Mutating a minibinder against an Actinomycetes cupin domain-containing protein

The target was a cupin domain-containing protein from Actinomycetes: MPGSVLRLSDSQSVEIRACTAEALELCSAWAPSGSPPPRHWHPRQSERFRVTGGELTVELDGARRVLTEGEEIDVPACTVHRMWNAGAVPATAAWTVRPPLRTTEMFRAVDAGLGPLRAVLLLARFRAEYRIGPVPRRRRTR

The starting minibinder was: NRFRFDLSDLRDRRKLDRVLDYFDYLEEARRRRRASGDEEEEEADEDEDFYEEYSELFRALRRYARGGRSEEDADELKRELARIRRAMQSLQ

Co-folded model of the target and the binder:
Amino acid sequence: MPGSVLRLSDSQSVEIRACTAEALELCSAWAPSGSPPPRHWHPRQSERFRVTGGELTVELDGARRVLTEGEEIDVPACTVHRMWNAGAVPATAAWTVRPPLRTTEMFRAVDAGLGPLRAVLLLARFRAEYRIGPVPRRRRTR
Amino acid sequence: NRFRFDLSDLRDRRKLDRVLDYFDYLEEARRRRRASGDEEEEEADEDEDFYEEYSELFRALRRYARGGRSEEDADELKRELARIRRAMQSLQ
Repeated sequence: MPGSVLRLSDSQSVEIRACTAEALELCSAWAPSGSPPPRHWHPRQSERFRVTGGELTVELDGARRVLTEGEEIDVPACTVHRMWNAGAVPATAAWTVRPPLRTTEMFRAVDAGLGPLRAVLLLARFRAEYRIGPVPRRRRTR
Repeated sequence: NRFRFDLSDLRDRRKLDRVLDYFDYLEEARRRRRASGDEEEEEADEDEDFYEEYSELFRALRRYARGGRSEEDADELKRELARIRRAMQSLQ
């Protein structure tokens, strides 16, 4: 995948670096944002972020941390989280998704732009990759 | 902003029908599963979880498709669409 930038939201973008059967590697960027985004989770994927510039605020299972350059965080599957840039300068991170599933396809669809009906169809199509409701009790670890 | 939802998109009857058909499918599958008592594949559990997560949106869209245009109906639909628009702000 050549290094085109995919816009995921008003403040978030990614660039795909590599995709193997085992892992999707990206560079993530967050423009400053005044408010935290909504919480979400991934049913079948784990993630790892390593901050490469700026500061990144992360909320993971309700616990909030601010990460700076060189710091890393793991997000296991079925873990409610959100991350954003509460600072004044751009934040960047190396991001790994394991396994990739259809995440690149989902990001390309989001980058192409969405109306409300297409967004619903996207959320239905990619329900194995991305969820916004509470984690079902049967999926929670003990 | 790239995720400003324009309500005029809801006039695309083909897309609206496709969304409603999908939710009707989920609702029927849920009814069959509960009636039969079958314990399920992981995919079936995901479908039920998805239906529960979006059932309010489905009901609001169904009322809209059936001509419900009261202020109460419009407000409910706007709330559900705003929830979806906000969700699209957080994909990482």

All structures and effects on binding described here were computed predictions, not laboratory measurements.

The first design carried R4A, at a binder loop arginine with no steady target contact. It ranked better than the start and became the best design so far. Alanine made no steady contact either, and although binder Y22 gained packing against target L121 and R125, the contacts did not clearly explain the gain.

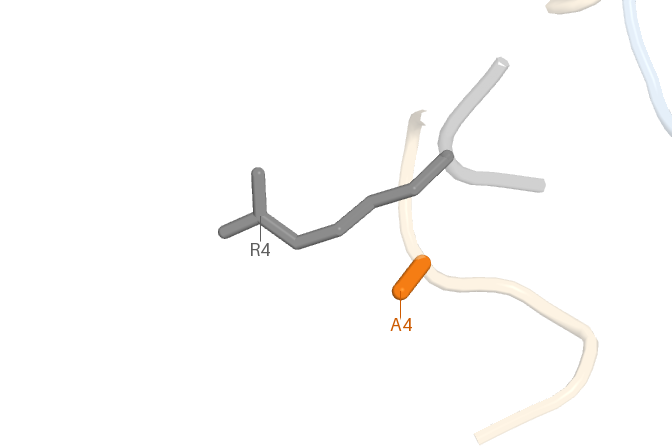
R4A, with the old side chain gray and the new one orange; target residues, blue in other close-ups, were too distant to draw. Each close-up shows one of several predicted models, with close polar atoms joined by dashes; the text counts only contacts that most of the models share.

Next came R2K+E42K+F50N+M88R. Binder R2 had formed a salt bridge with target D111, E42 had no steady partner, and F50 and M88 had both packed around target L123. The predicted loss was large, and the binder could not be placed with confidence. Making two hydrophobic contact residues polar was a likely cause, though neither change was tested alone.

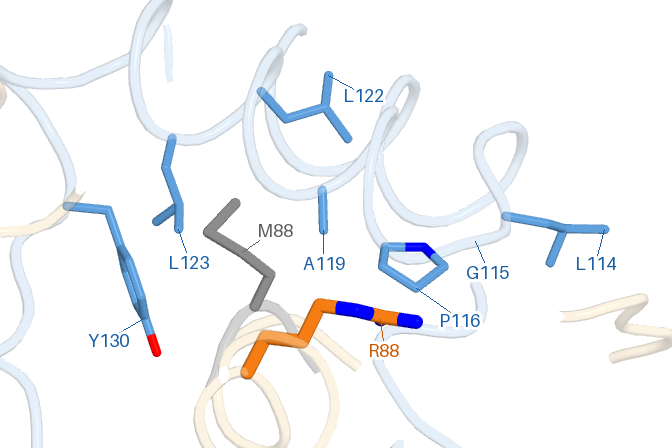
M88R, with target A119, L122, L123 and Y130.

In F3E+E46D+L91R, the old phenylalanine had touched target R7, L8 and S9, the glutamate had paired with target R44, and the leucine had sat among target L8, M106, F107, V110 and Y130. This design ranked far worse. Binder D46 added salt bridges, but E3 held no steady contact and R91 shifted to target Q12, W30 and W84. Charged side chains probably suited those two packing sites poorly.

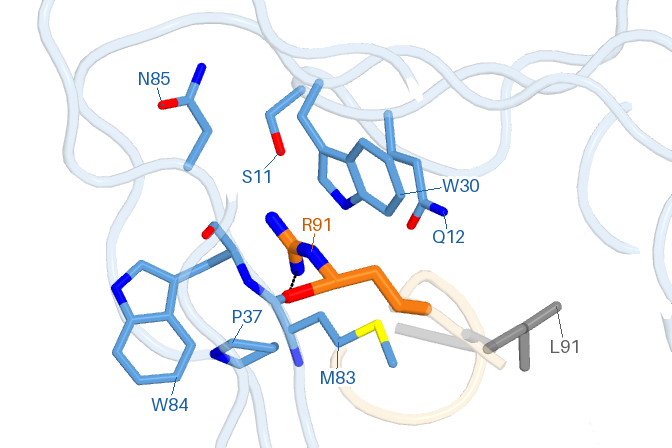
L91R, with target Q12, W30 and W84.

L26F+R83Y+Q89L+S90N changed two binder residues with little or no contact, plus Q89, which touched target S9, and S90, which touched target P37 and made backbone hydrogen bonds to target H40 and Y130. Predicted affinity was higher, and all four mutations were kept. Binder F26 met target R127, Y83 reached target P38 and I132, L89 added target L114, and N90 hydrogen-bonded to target Q12. Broader nonpolar packing plausibly helped, but no single mutation could be credited.

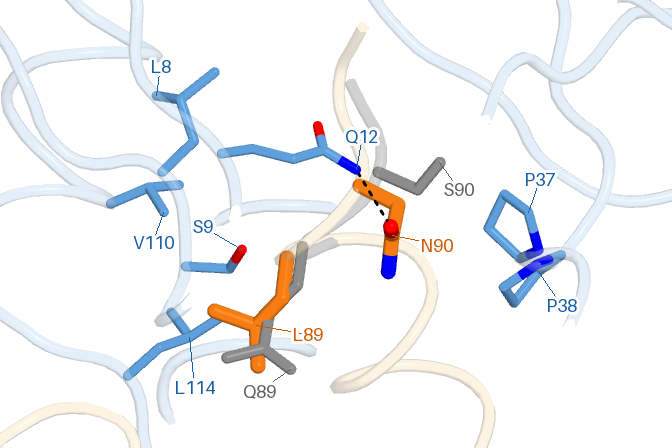
S90N and Q89L, with target S9, Q12, P37 and L114.

D12S replaced a binder loop aspartate that only grazed target L117. The ranking hardly moved, and the mutation was dropped. Serine made no steady contact, suggesting that the charge here had contributed little.

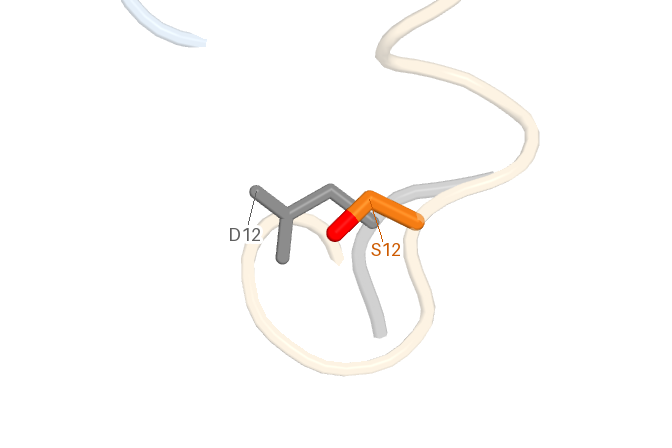
D12S, with no target residue near enough to draw.

Before D9E+Y54N+N90S, binder D9 had touched target P116 and bonded to the backbone of target L117, Y54 had rested on target L123, and N90 had bonded to target Q12. Predicted affinity stayed about level, so none was kept. The longer E9 also bonded to the backbone of target R118, while N54 nearly lost target L123 and S90 lacked the Q12 bond. Gains and losses may have cancelled.

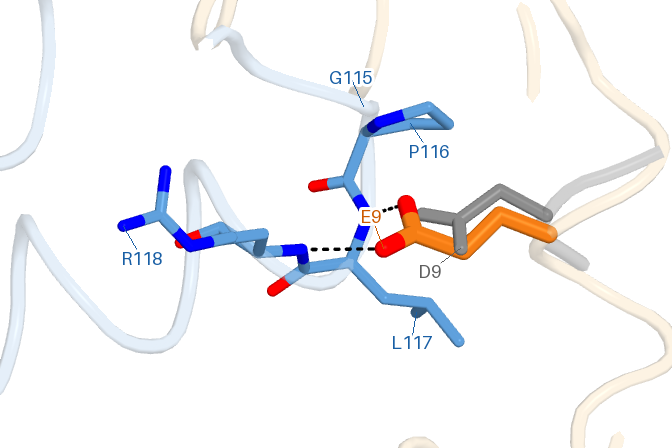
D9E, with target G115, P116, L117 and R118.

Y22E put an acid in the binder's second helix, where tyrosine had lain against target L121 and A124. It ranked about the same and was not adopted. Glutamate still touched target L121 and formed a salt bridge with target R125, perhaps an even trade for the ring's packing.

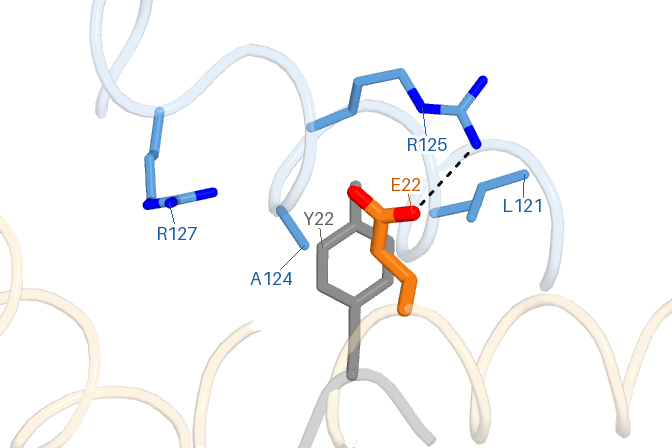
Y22E, with target L121, A124, R125 and R127.

L91S shrank the binder tail leucine that had nestled among target L8, M106, F107, V110 and Y130. There was no clear predicted change, and leucine stayed. Of those partners, serine kept only Y130, so the contacts did not readily explain the tolerance. Lost leucine packing alone was therefore unlikely to account for the earlier loss involving L91R.

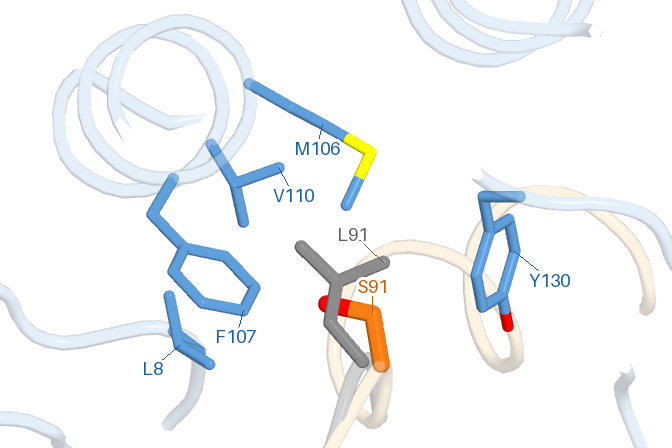
L91S, with target L8, M106, F107, V110 and Y130.

In the binder's fourth helix, I84V trimmed a side chain lying on target A119, V120 and L123. Predicted binding was essentially unchanged, and isoleucine remained. Valine touched the same residues, so a slightly smaller branched hydrophobic group apparently sufficed.

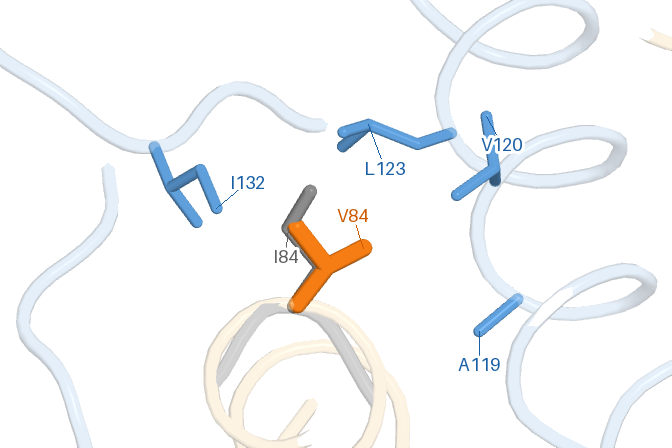
I84V, with target A119, V120, L123 and I132.

D9W+K15Y+F26E+E43L altered binder D9 and K15, both against target L117, along with F26, on target R127, and E43, which brushed target R44. It was predicted to weaken binding greatly. Both new rings touched target L117, but binder W9 lacked the aspartate's hydrogen bond, L10 and L16 lost their hold on target L117, and E26 scarcely reached target R127. The bulky rings may have disturbed an already snug site.

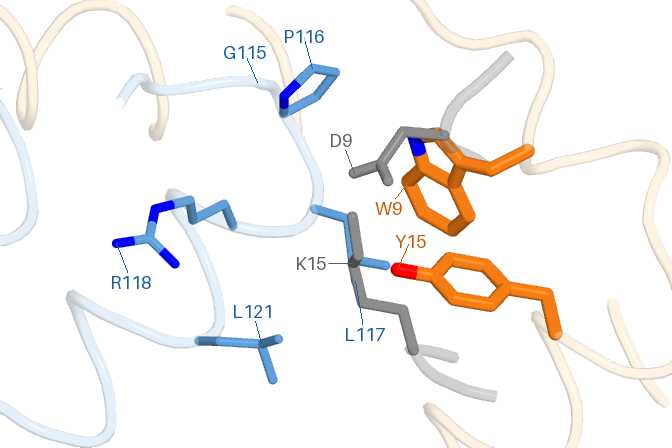
D9W and K15Y, with target P116, L117, R118 and L121.

For Y25W+E46K+A87Y, the old tyrosine had skimmed target R127, the glutamate had paired with target R44, and the alanine had fitted against target P38 and I132. Predicted affinity was far lower. Binder W25 had no steady contact, K46 made only a backbone hydrogen bond to target R139, and Y87 added target R39. A positive charge among target arginines was a likely penalty, though crowding at binder position 87 was also possible.

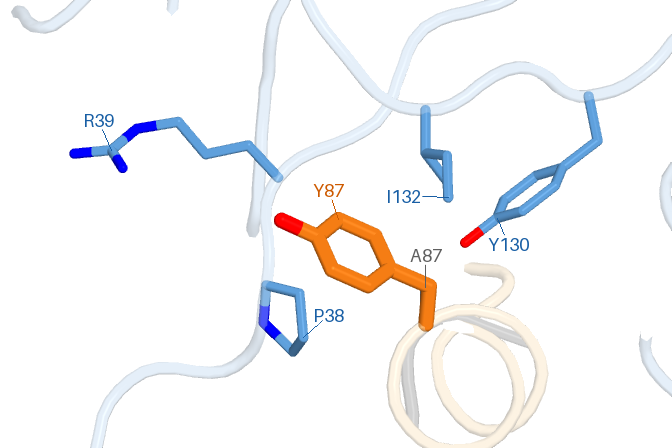
A87Y, with target P38, R39, Y130 and I132.

R85H exchanged a fourth-helix arginine that had bonded to the backbone of target L114 and touched target G115, P116 and A119. The result was a predicted gain, and H85 joined the best design so far. Histidine kept the hydrogen bond and most of the packing. No new contact explained the gain, although a compact ring may have fitted this target loop at less cost than a long, flexible cation.

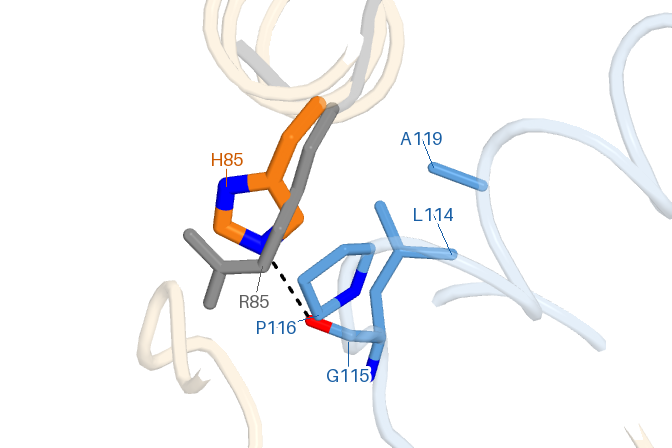
R85H, with target L114, G115, P116 and A119.

Near the binder's N-terminus, F3H replaced a ring that had lain along target R7 through D10 and touched target V110. The design ranked much as before and was set aside. Histidine touched target R7, G113 and L114 and bonded to the backbone of target V110, which may have offset the lost packing.

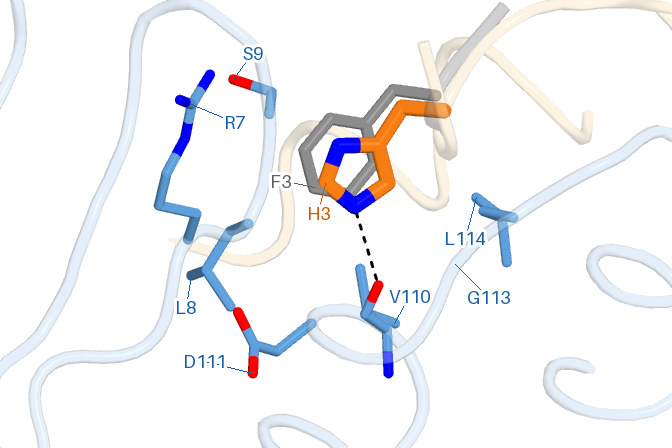
F3H, with target R7, V110, G113 and L114.

V19I+R86K+L89F involved binder V19, on target L117, V120 and L121; R86, hydrogen-bonded to target S35 and the P36 backbone; and L89, on target S9 and L114. A large predicted loss followed. Binder I19 and F89 kept the same partners, whereas K86 touched target P38 without those hydrogen bonds. Lysine probably could not match arginine's forked donor group, though the larger hydrophobic residues might also have strained the fit.

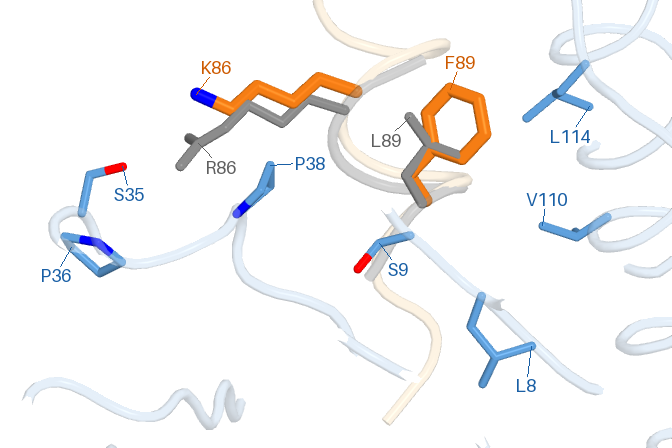
L89F and R86K, with target S9, S35, P36, P38 and L114.

D12E lengthened the binder loop aspartate at the edge of target L117. It ranked worse. Glutamate was equally marginal, but elsewhere binder N1 lost its bond to target D10 and R2 lost its bonds to target D111. Since serine had been tolerated, the extra length may have acted indirectly; local contacts gave no explanation.

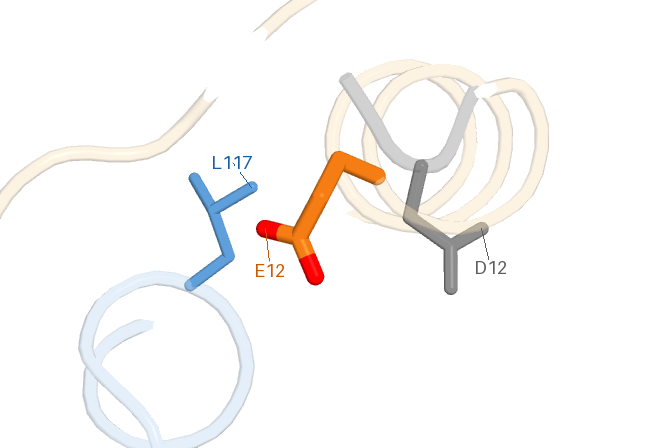
D12E, with target L117.

D6N+F50Q+M88P+L89Y changed binder D6, which grazed target P116, the F50 and M88 pair around target L123, and L89, on target S9 and L114. Predicted affinity fell sharply, and no reliable bound arrangement emerged. Glutamine removed an aromatic surface and proline tends to break helices, so damage to the central hydrophobic contact was a reasonable inference.

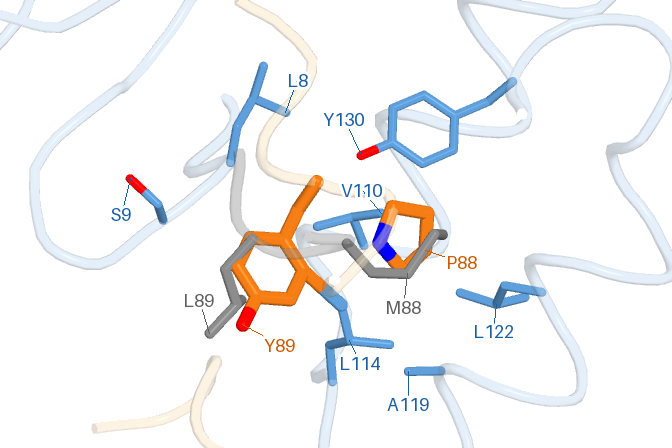
M88P and L89Y, with target S9, L114, A119, L122 and Y130.

With F3P+V19I+D47R+F50M, the affected binder residues were F3, along target R7 through D10; V19, on target L117, V120 and L121; D47, paired with target R127; and F50, on target L123, A124, R127 and R131. The combination ranked far worse. Binder I19 kept its partners, but P3 and R47 had no steady contacts, and M50 lost target L123 and R131. Charge reversal beside a target arginine and reduced packing could both have contributed.

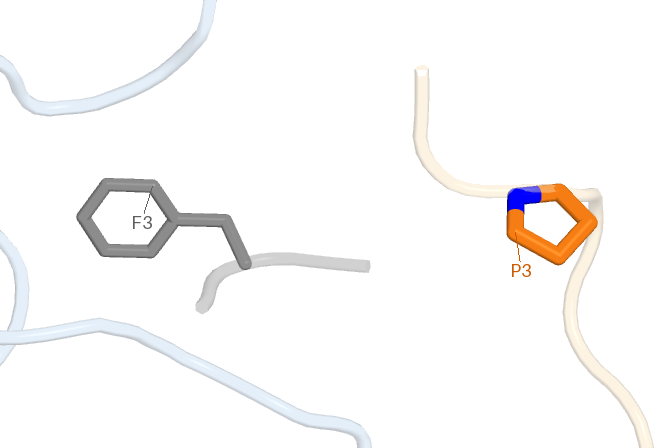
F3P, with the old binder laid onto the new pose and no target residue near enough to draw.

D9E+K15L+E46D changed binder D9 and K15, both against target L117, and E46, paired with target R44. It was predicted to strengthen binding, and all three were kept. Binder E9 bonded to the backbones of target L117 and R118, L15 spread across target L117, R118 and L121, and D46 formed salt bridges with target R44, R131 and R139. Better charge pairing and wider packing probably helped. D9E and E46D had each appeared in a discarded combination, a reminder that a group's outcome need not apply to each member.

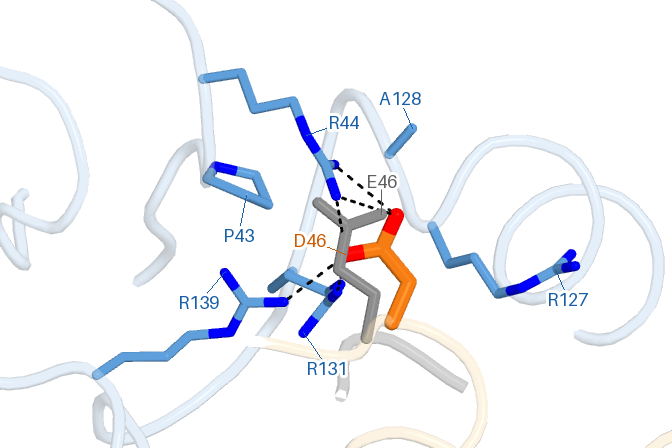
E46D, with target R44, R127, R131 and R139.

The best design overall ranked far better than the start and had a confidently predicted interface. It carried R4A+D9E+K15L+L26F+E46D+R83Y+R85H+Q89L+S90N: NRFAFDLSELRDRRLLDRVLDYFDYFEEARRRRRASGDEEEEEADDDEDFYEEYSELFRALRRYARGGRSEEDADELKRELAYIHRAMLNLQ

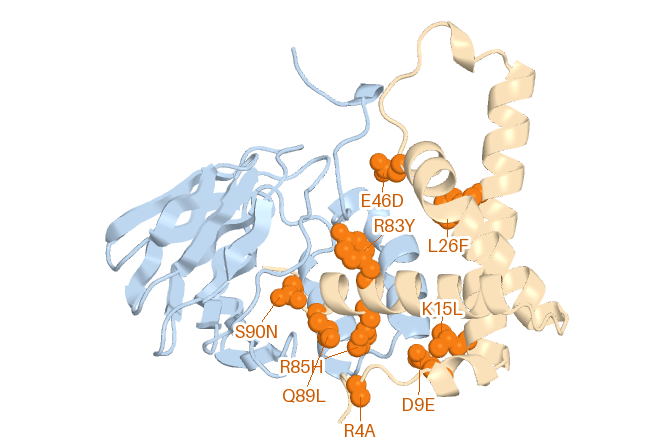
The whole final complex, with the target pale blue, the binder pale orange and side chains that differed from the start as orange spheres.

Overall, the predictions favored a hydrophobic binder face against the target helix from P116 to A124, built from F50, M88, I84, V19 and L15. Beside it they favored acids at binder positions 46, 47 and 49, facing target R44, R127, R131, R138 and R139. At the helix's other end they favored an acid at binder position 9 and histidine at 85, both bonding to target backbone. The preferred design also placed binder F26 on target R127 and L89 on target L114, with binder Y83, a hydrogen-bonding R86 and a small A87 around target P38.

The predictions tolerated F3H, D12S, Y22E, I84V and L91S individually, but not D12E. They disfavored combinations that replaced binder F50 or M88, put positive charge at 46, 47 or 91, crowded positions 9 and 15 with rings, or removed the hydrogen bonds of R86, although each of those warnings rested on mutations made in groups.